Fitting a minibinder to a phosphopantetheine-binding protein

How can a small protein cover a greasy helix that is edged with negative charge? That is the problem posed by this site on a phosphopantetheine-binding protein from Methylobacterium sp. J-068. Leucine and methionine side chains favor burial, while the nearby aspartates and glutamates need water or a polar partner. All the structures and outcomes here are computer predictions, with no laboratory measurement behind them.

The target sequence: RPDGSPDQPDAPLTPTEAALAAIWSEVLGVPDIARTDNFFERGGHSLSLTRMATRLRQQHGIDLPLRTLFEAPTLGALATLVDGHDSGPADAELDTMSSLLAALEHAE

The starting binder, a helical design of 92 residues: SYAMMRGVKEIVLARMRAFIGVAKEAVAKAKEPGIDLREVIETVRKNIQLFKDVLKEIRRARTDEEFERILKDFLRKNRRLMRKLKRLLNPQ

Predicted starting complex, target first:
């Protein structure tokens, strides 16, 4: 059975959300980060956001612009942006595969 | 975990790149005598679908047990399709 219940907010954190939550908890000094939590409402400010960005880069190789972090302030929204960023290399290779298949089909 | 998910994604990406190398060989050999081009095309389609399917499974997975199962099943299927493709491109 999928982990997802009918309602998204009560589902266990995704692997990306859990990784971000650990960083938020460390940087903000608070436990129990929920998907719907807003970084700034939980005590975040520009210095702690910069520390979060540094830890994202160091621990997970995630390098997002600070502007993006300001614009996606909930844990869930940020995790969605991280997941989108991580999909780029595989999407490029799928495009290449499609072109090669088309070349083979043309040669038939 | 995030680390396990990333590791599985990296392995799949490496297999995608290996497949692209062999698919380029297939394009280069497409008109050579002895090449069953119809079967080459079908095998390439199946491999591409396998990649699409595993990427979807990775997005849905939550636990390290799920990621391990996904990787094991993917590698078995990918290796079988790659061996077939390589045989089709080097007929005896």
């Amino acid at each position: 059975r999928p982990d997802g219940s009918p309602d998204q907010p009560d589902a266990p954190l995704t692997p990306t959300e859990a990784a971000l939550a650990a960083i938020w908890s460390e940087v903000l000094g608070v436990p129990d980060i929920a998907r719907t939590d807003n970084f700034f409402e939980r005590g975040g400010h520009s210095l702690s956001l910069t520390r979060m960005a540094t830890r994202l880069r160091q621990q997970h190789g995630i390098d997002l612009p600070l502007r993006t972090l300001f614009e996606a302030p909930t844990l869930g929204a940020l995790a969605t942006l991280v997941d989108g960023h991580d999909s780029g290399p595989a999407d490029a290779e799928l495009d290449t595969m499609s072109s090669l298949l088309a070349a083979l089909e043309h040669a038939e | 975990s995030y680390a396990m998910m990333r590791g599985v994604k990296e392995i799949v990406l490496a297999r995608m790149r290996a497949f692209i190398g062999v698919a380029k060989e297939a394009v280069a050999k497409a008109k050579e005598p002895g090449i069953d081009l119809r079967e080459v095309i079908e095998t390439v389609r199946k491999n591409i679908q396998l990649f699409k399917d595993v990427l979807k499974e990775i997005r849905r997975a939550r636990t390290d047990e799920e990621f391990e199962r996904i990787l094991k099943d993917f590698l078995r299927k990918n290796r079988r399709l790659m061996r077939k493709l390589k045989r089709l491109l080097n007929p005896q």

The binder lays its first two helices along the target's C-terminal helix, roughly Pro89 to Glu108. Its N-terminal end meets a neighboring patch around the target's Pro15, His60 and Asp86. Every mutation below is in the binder, and each variant is made from the running best and ranked against it for predicted binding.

What happens with Lys24Arg/Asn47Leu, one mutation in each of the first two helices? The variant ranks about the same, so the starting design stays. Arginine rests on the target's Leu100 as lysine did, probably because both have a long hydrocarbon stem. Position 47 makes no lasting contact with the target before or after.

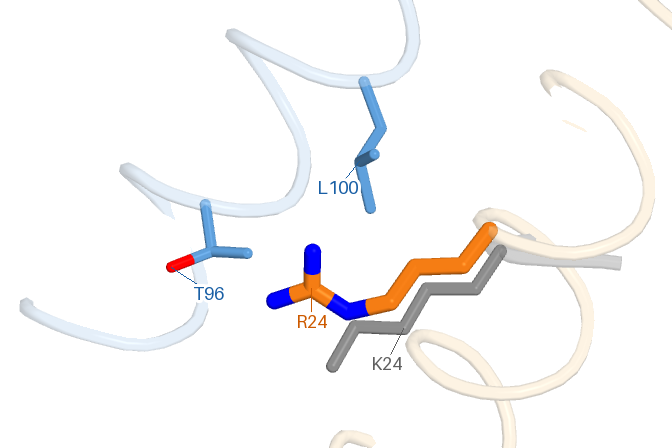
Lys24Arg beside the target's Thr96 and Leu100, with the old side chain in gray, the new one in orange and target residues in blue. Throughout, dashed lines are the polar contacts of just the one model drawn; the text goes by what most predictions agree on, which may be fewer bonds.

How does Lys24Pro/Val44Leu/Arg62Asn fare? It ranks far worse. Pro24 leaves the target's Leu100, and Leu44, in the second helix, keeps the target's Leu101 but loses Leu104. In a binder loop, Asn62 only grazes the target's Thr14, where arginine had packed. Contacts with the target's Pro89, Ala103 and Leu104 slip elsewhere along the first helix. Proline lacks the backbone hydrogen a helix needs, so distortion is plausible, but any of the three mutations could contribute.

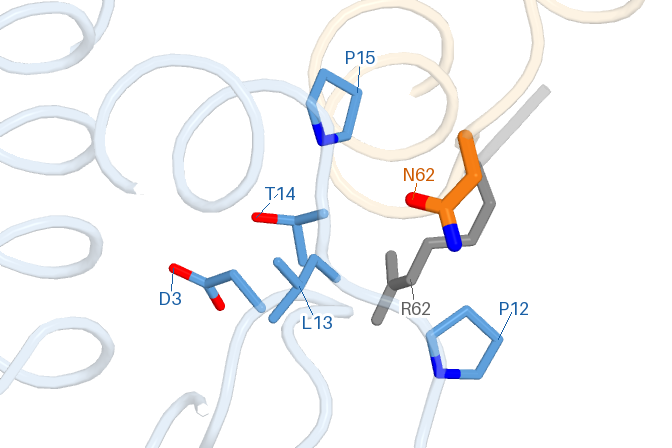
Arg62Asn with the target's Pro12, Leu13, Thr14 and Pro15.

Does Ala14Glu, which adds a negative charge to the first helix, make a difference? The ranking hardly moves. Neither side chain holds a contact with the target, so the charge presumably sits clear of the acidic surface.

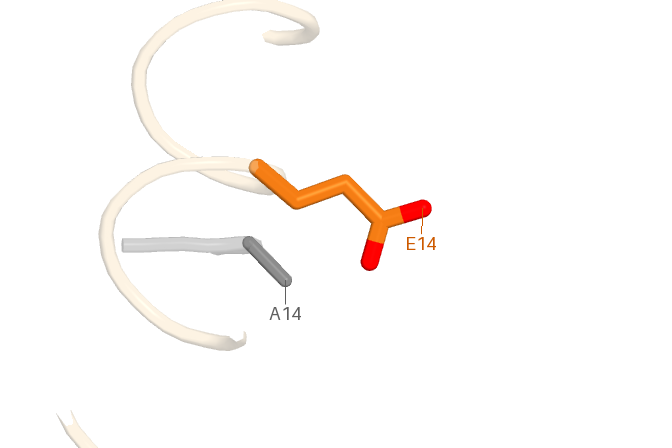
Ala14Glu, with no target residue near enough to be drawn.

What about Phe19Ala/Ile41Leu/Arg45Gln, spread across the first two helices? This variant ranks level with the running best. Ala19 still touches the target's Met97, and Leu41 covers the target's Leu104, Glu105 and Glu108 as isoleucine did. Gln45 stays on the target's Leu101 but gives up the salt bridge to Glu105. The binder's Met16 loses the target's Met97, while its Lys52 gains Leu94. With most of the nonpolar cover intact, that salt bridge appears dispensable in this combination.

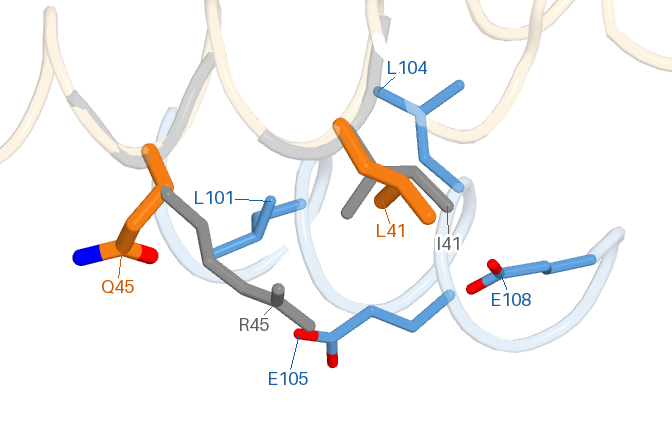
Ile41Leu/Arg45Gln with the target's Leu101, Leu104, Glu105 and Glu108.

Where does Met5Arg/Arg17Ile/Leu37Ser land? It ranks worse. Arg5 trades packing on the target's Pro15 for a salt bridge to Asp83. In the middle of the first helix, Ile17 cannot pair with the target's Glu93 as arginine did, and scarcely reaches it. In the second helix, the small, polar Ser37 gives up leucine's packing on the target's Ala107 and Glu108. The losses seem to outweigh the gains, though this variant cannot apportion them.

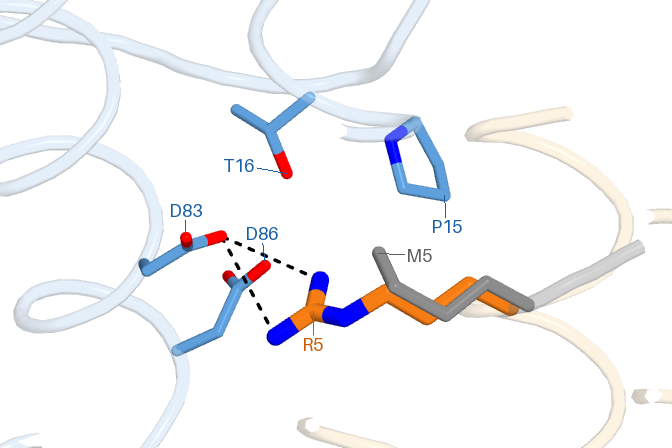
Met5Arg with the target's Pro15, Thr16, Asp83 and Asp86.

What comes of Met16Asp/Leu55Met, again one mutation in each of the first two helices? It ranks about the same and is not kept. Met16 lay across the target's Ala90, Glu93, Leu94 and Met97, whereas aspartate keeps only Met97 and brings like charge close to Glu93. Met55 touches the target's Ala90 but no longer Leu94. The binder's Phe51 and Lys52 pick up the uncovered residues, while packing thins farther along the first helix. That rearrangement may cushion the awkward charge, or the two mutations may offset each other.

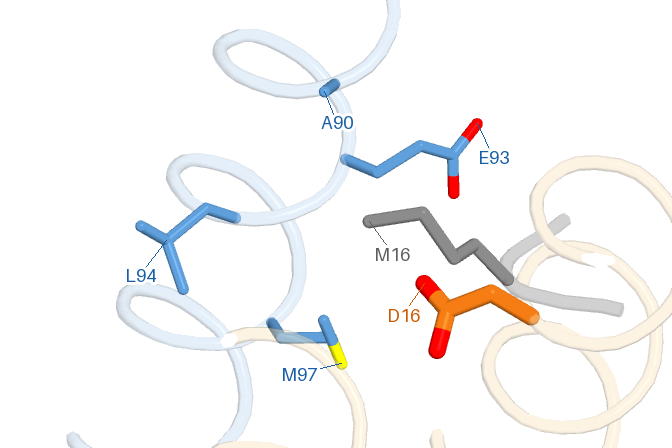
Met16Asp with the target's Ala90, Glu93, Leu94 and Met97.

How about Met5Gln/Gly7Lys, both near the start of the first helix? The pair ranks better and becomes the running best. Gln5 exchanges packing on the target's Pro15 for a hydrogen bond to Thr16, and the binder's Arg6 gains one to the backbone of the target's His60. Lys7, like the glycine before it, has no stable target contact, but lysine suits a helix better and may steady this end. Either mutation, or both, could be responsible.

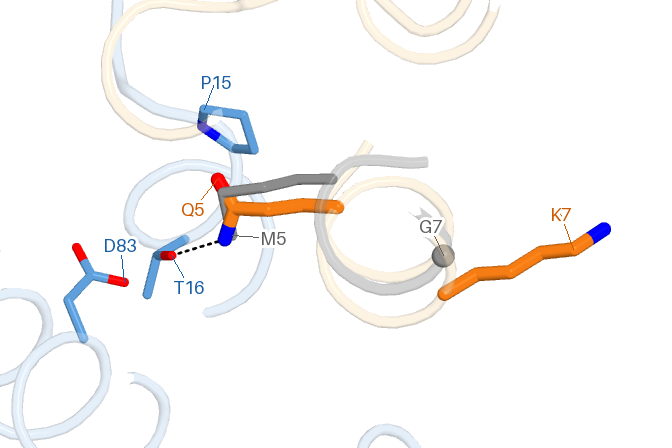
Met5Gln/Gly7Lys with the target's Pro15, Thr16 and Asp83.

What does Lys24Arg do by itself on this new background? It ranks no better and no worse, and is set aside. Both side chains lie against the target's Leu100, which has no charge to pair with either tip.

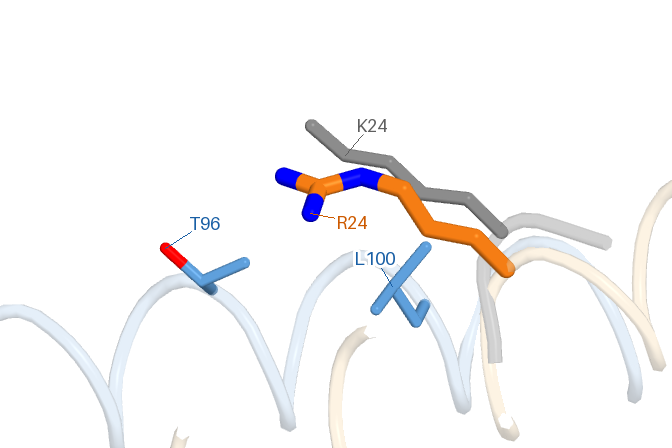
Lys24Arg with the target's Thr96 and Leu100.

And Leu55Met alone, late in the second helix? This variant ranks better, and Met55 is carried forward. Methionine keeps the target's Ala90 and loses Leu94, while the binder's Lys9 gains a hydrogen bond to the target's Ser87. A flexible, unbranched side chain may let the helices settle differently, but the local contacts do not explain the gain. The earlier tie might mean that Asp16 masked this benefit, although the background differed.

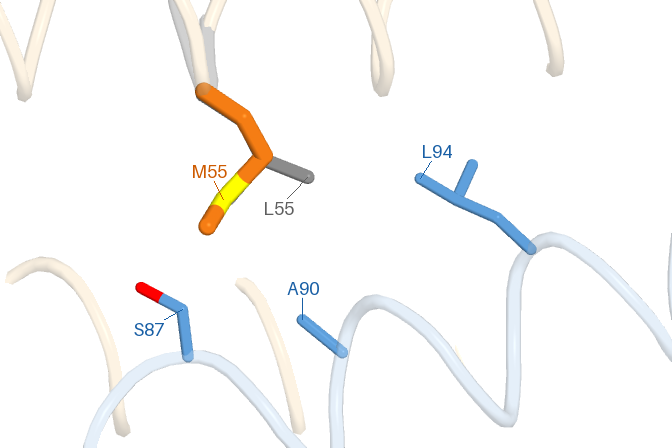
Leu55Met with the target's Ser87, Ala90 and Leu94.

With Met55 in place, how does Lys24Arg rank? It comes out about even, and the running best stands. The contact with the target's Leu100 is the same as before.

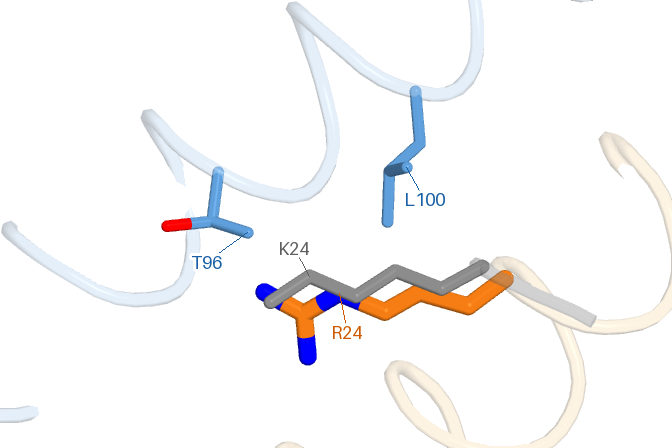
Lys24Arg next to the target's Thr96 and Leu100.

What is the effect of Arg17Ile on its own? The design ranks worse. Arginine both lies against the target's Glu93 and forms a salt bridge with it, while the short, uncharged isoleucine only brushes it. Since nothing else is mutated, the cost belongs to position 17, most likely through that lost pairing. It may also account for the earlier drop with Met5Arg/Arg17Ile/Leu37Ser.

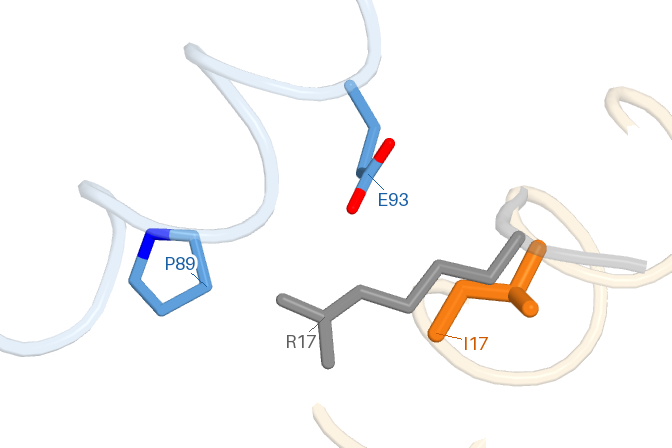
Arg17Ile with the target's Pro89 and Glu93.

Does Lys24Arg/Ile70Val, which includes a mutation in the third helix, shift anything? Its rank is essentially unchanged, and it is not adopted. Arg24 again sits on the target's Leu100, and position 70 stays out of the interface. The binder's Arg6 gains some packing on the target's Asp86, without evident benefit.

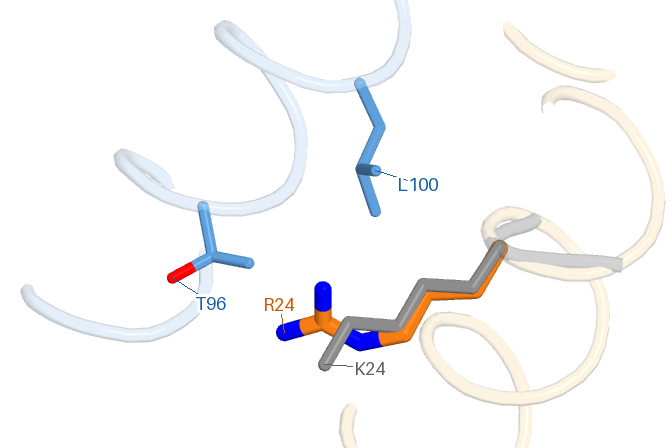
Lys24Arg near the target's Thr96 and Leu100.

What follows from Ile41His/Arg62Phe, in the second helix and the loop after it? The variant ranks far worse. No reliable bound arrangement is predicted, so only the old contacts can guide us. Ile41 covered the target's Leu104, Glu105 and Glu108, and polar histidine may suit that spot less well than leucine did. Arg62 lay on the target's Thr14 and hydrogen-bonded to the backbone of Gly4, a bond phenylalanine's side chain cannot make. Both variants that replace Arg62 fall a long way, but neither isolates it.

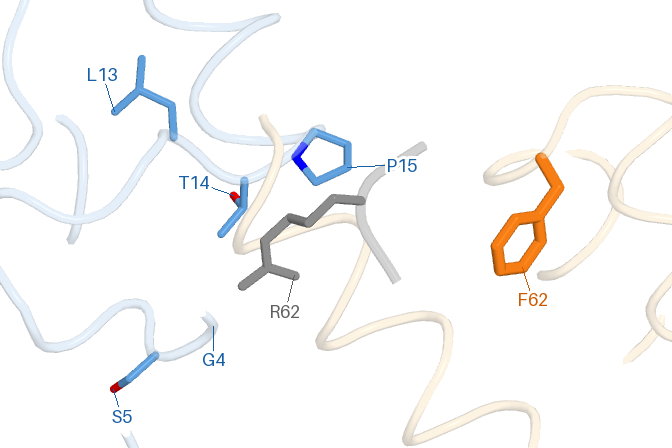
An overlay of Arg62Phe with the target's Gly4, Ser5, Leu13, Thr14 and Pro15.

How do two glutamines, Arg6Gln/Lys52Gln, compare with the running best? They rank far worse. Gln6 hydrogen-bonds to the target's Asp86 instead of the His60 backbone. The binder's Tyr2 also loses the target's Val82, and its Lys9 loses Ser87. In the second helix, position 52 only skims the target's Leu94 either way. The contacts point toward position 6, though both mutations remove positive charge near an acidic target.

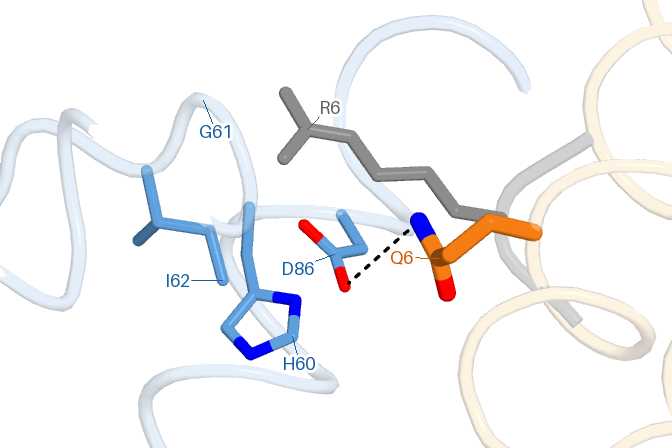
Arg6Gln with the target's His60, Gly61, Ile62 and Asp86.

Where does Tyr2Asn/Met16Leu, with both mutations in the first helix, end up? It ranks far below the running best. Tyrosine's ring nestled among the target's Thr16, Ala19, His60, Ile62 and Val82, and the residue hydrogen-bonded to Asp86. The smaller asparagine merely grazes the target's Gln59 and His60, and the hydrogen bonds from the binder's Gln5, Arg6 and Lys9 vanish. Leu16 keeps the target's Glu93 and Leu94 but loses Ala90 and Met97. Since even aspartate was tolerated at 16 in another combination, losing the tyrosine is the likelier cause.

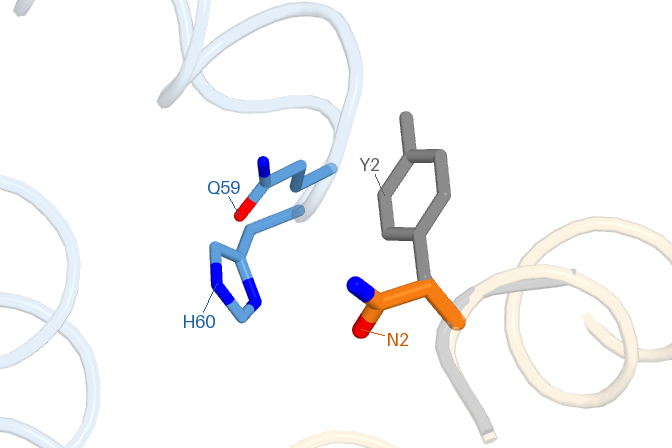
An overlay of Tyr2Asn with the target's Gln59 and His60.

What does Lys52Arg, a swap of one positive residue for another, bring? It ranks about the same and is left out. Lysine had little contact with the target's Leu94, and arginine reaches a hydrogen bond with the target's Ser98. Such a bond may gain little over those both groups could make with water.

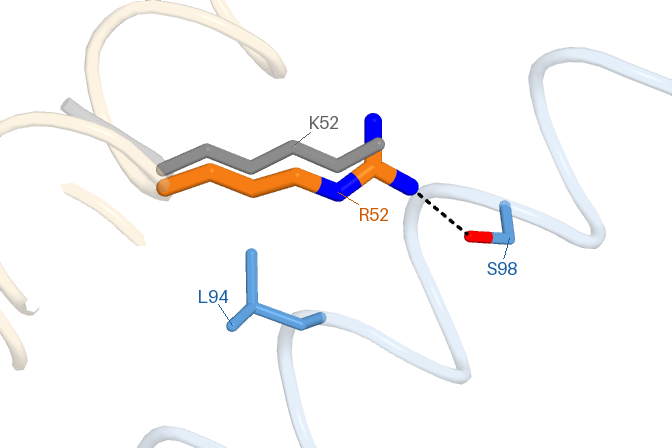
Lys52Arg with the target's Leu94 and Ser98.

How does Lys9Gln/Lys24Arg/Arg59Lys fare? It ranks better, and all three mutations are kept. Gln9 gives up the hydrogen bond to the target's Ser87, Arg24 stays on Leu100, and position 59 has no settled contact before or after. Elsewhere, the binder's Arg6 leaves the target's His60 backbone to pack on Asp86 and form a salt bridge with it, and the binder's Met55 reaches Leu94. Removing the charge at 9 may free Arg6 to make that pairing. Lys24Arg was neutral alone, which points toward the other two mutations without separating them.

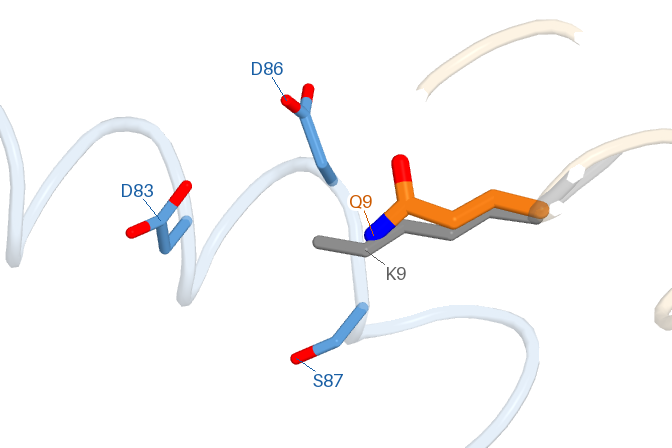
Lys9Gln with the target's Asp83, Asp86 and Ser87.

That variant is the overall best. It carries Met5Gln/Gly7Lys/Lys9Gln/Lys24Arg/Leu55Met/Arg59Lys, ranks far better than the start, and has a confidently predicted interface.

Its sequence: SYAMQRKVQEIVLARMRAFIGVAREAVAKAKEPGIDLREVIETVRKNIQLFKDVMKEIKRARTDEEFERILKDFLRKNRRLMRKLKRLLNPQ

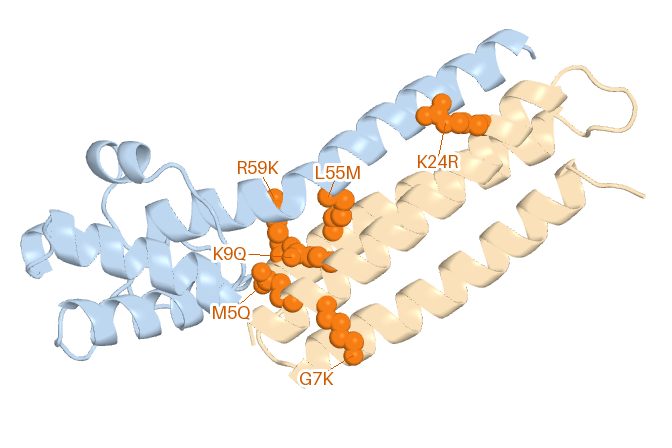
The final complex, with the target in pale blue, the binder in pale orange and the side chains that differ from the start as orange spheres.

So what does this target want? The predictions favor a continuous nonpolar face over its Ala90, Leu94, Met97, Leu100, Leu101 and Leu104. The binder supplies this with residues including Met16, Ile20, Val27, Ile41, Val44, Ile48 and Met55, although several were never varied. Methionine is preferred to leucine at 55, and either lysine or arginine serves at 24. At the neighboring patch, the predictions favor a large aromatic residue with a hydrogen-bonding tip at binder position 2, alongside a glutamine at 5 that reaches the target's Thr16.

They also favor well-placed arginines on the binder. The clearest case is Arg17 opposite the target's Glu93, with less direct support for Arg6 by the target's Asp86 and Arg62 by its Gly4 and Thr14. The bridge from binder Arg45 to the target's Glu105 looks more expendable. The predictions argue against isoleucine at 17 and, on the evidence of combined mutations, against shrinking Tyr2, replacing Arg6 or Arg62, or introducing proline at 24 or histidine at 41.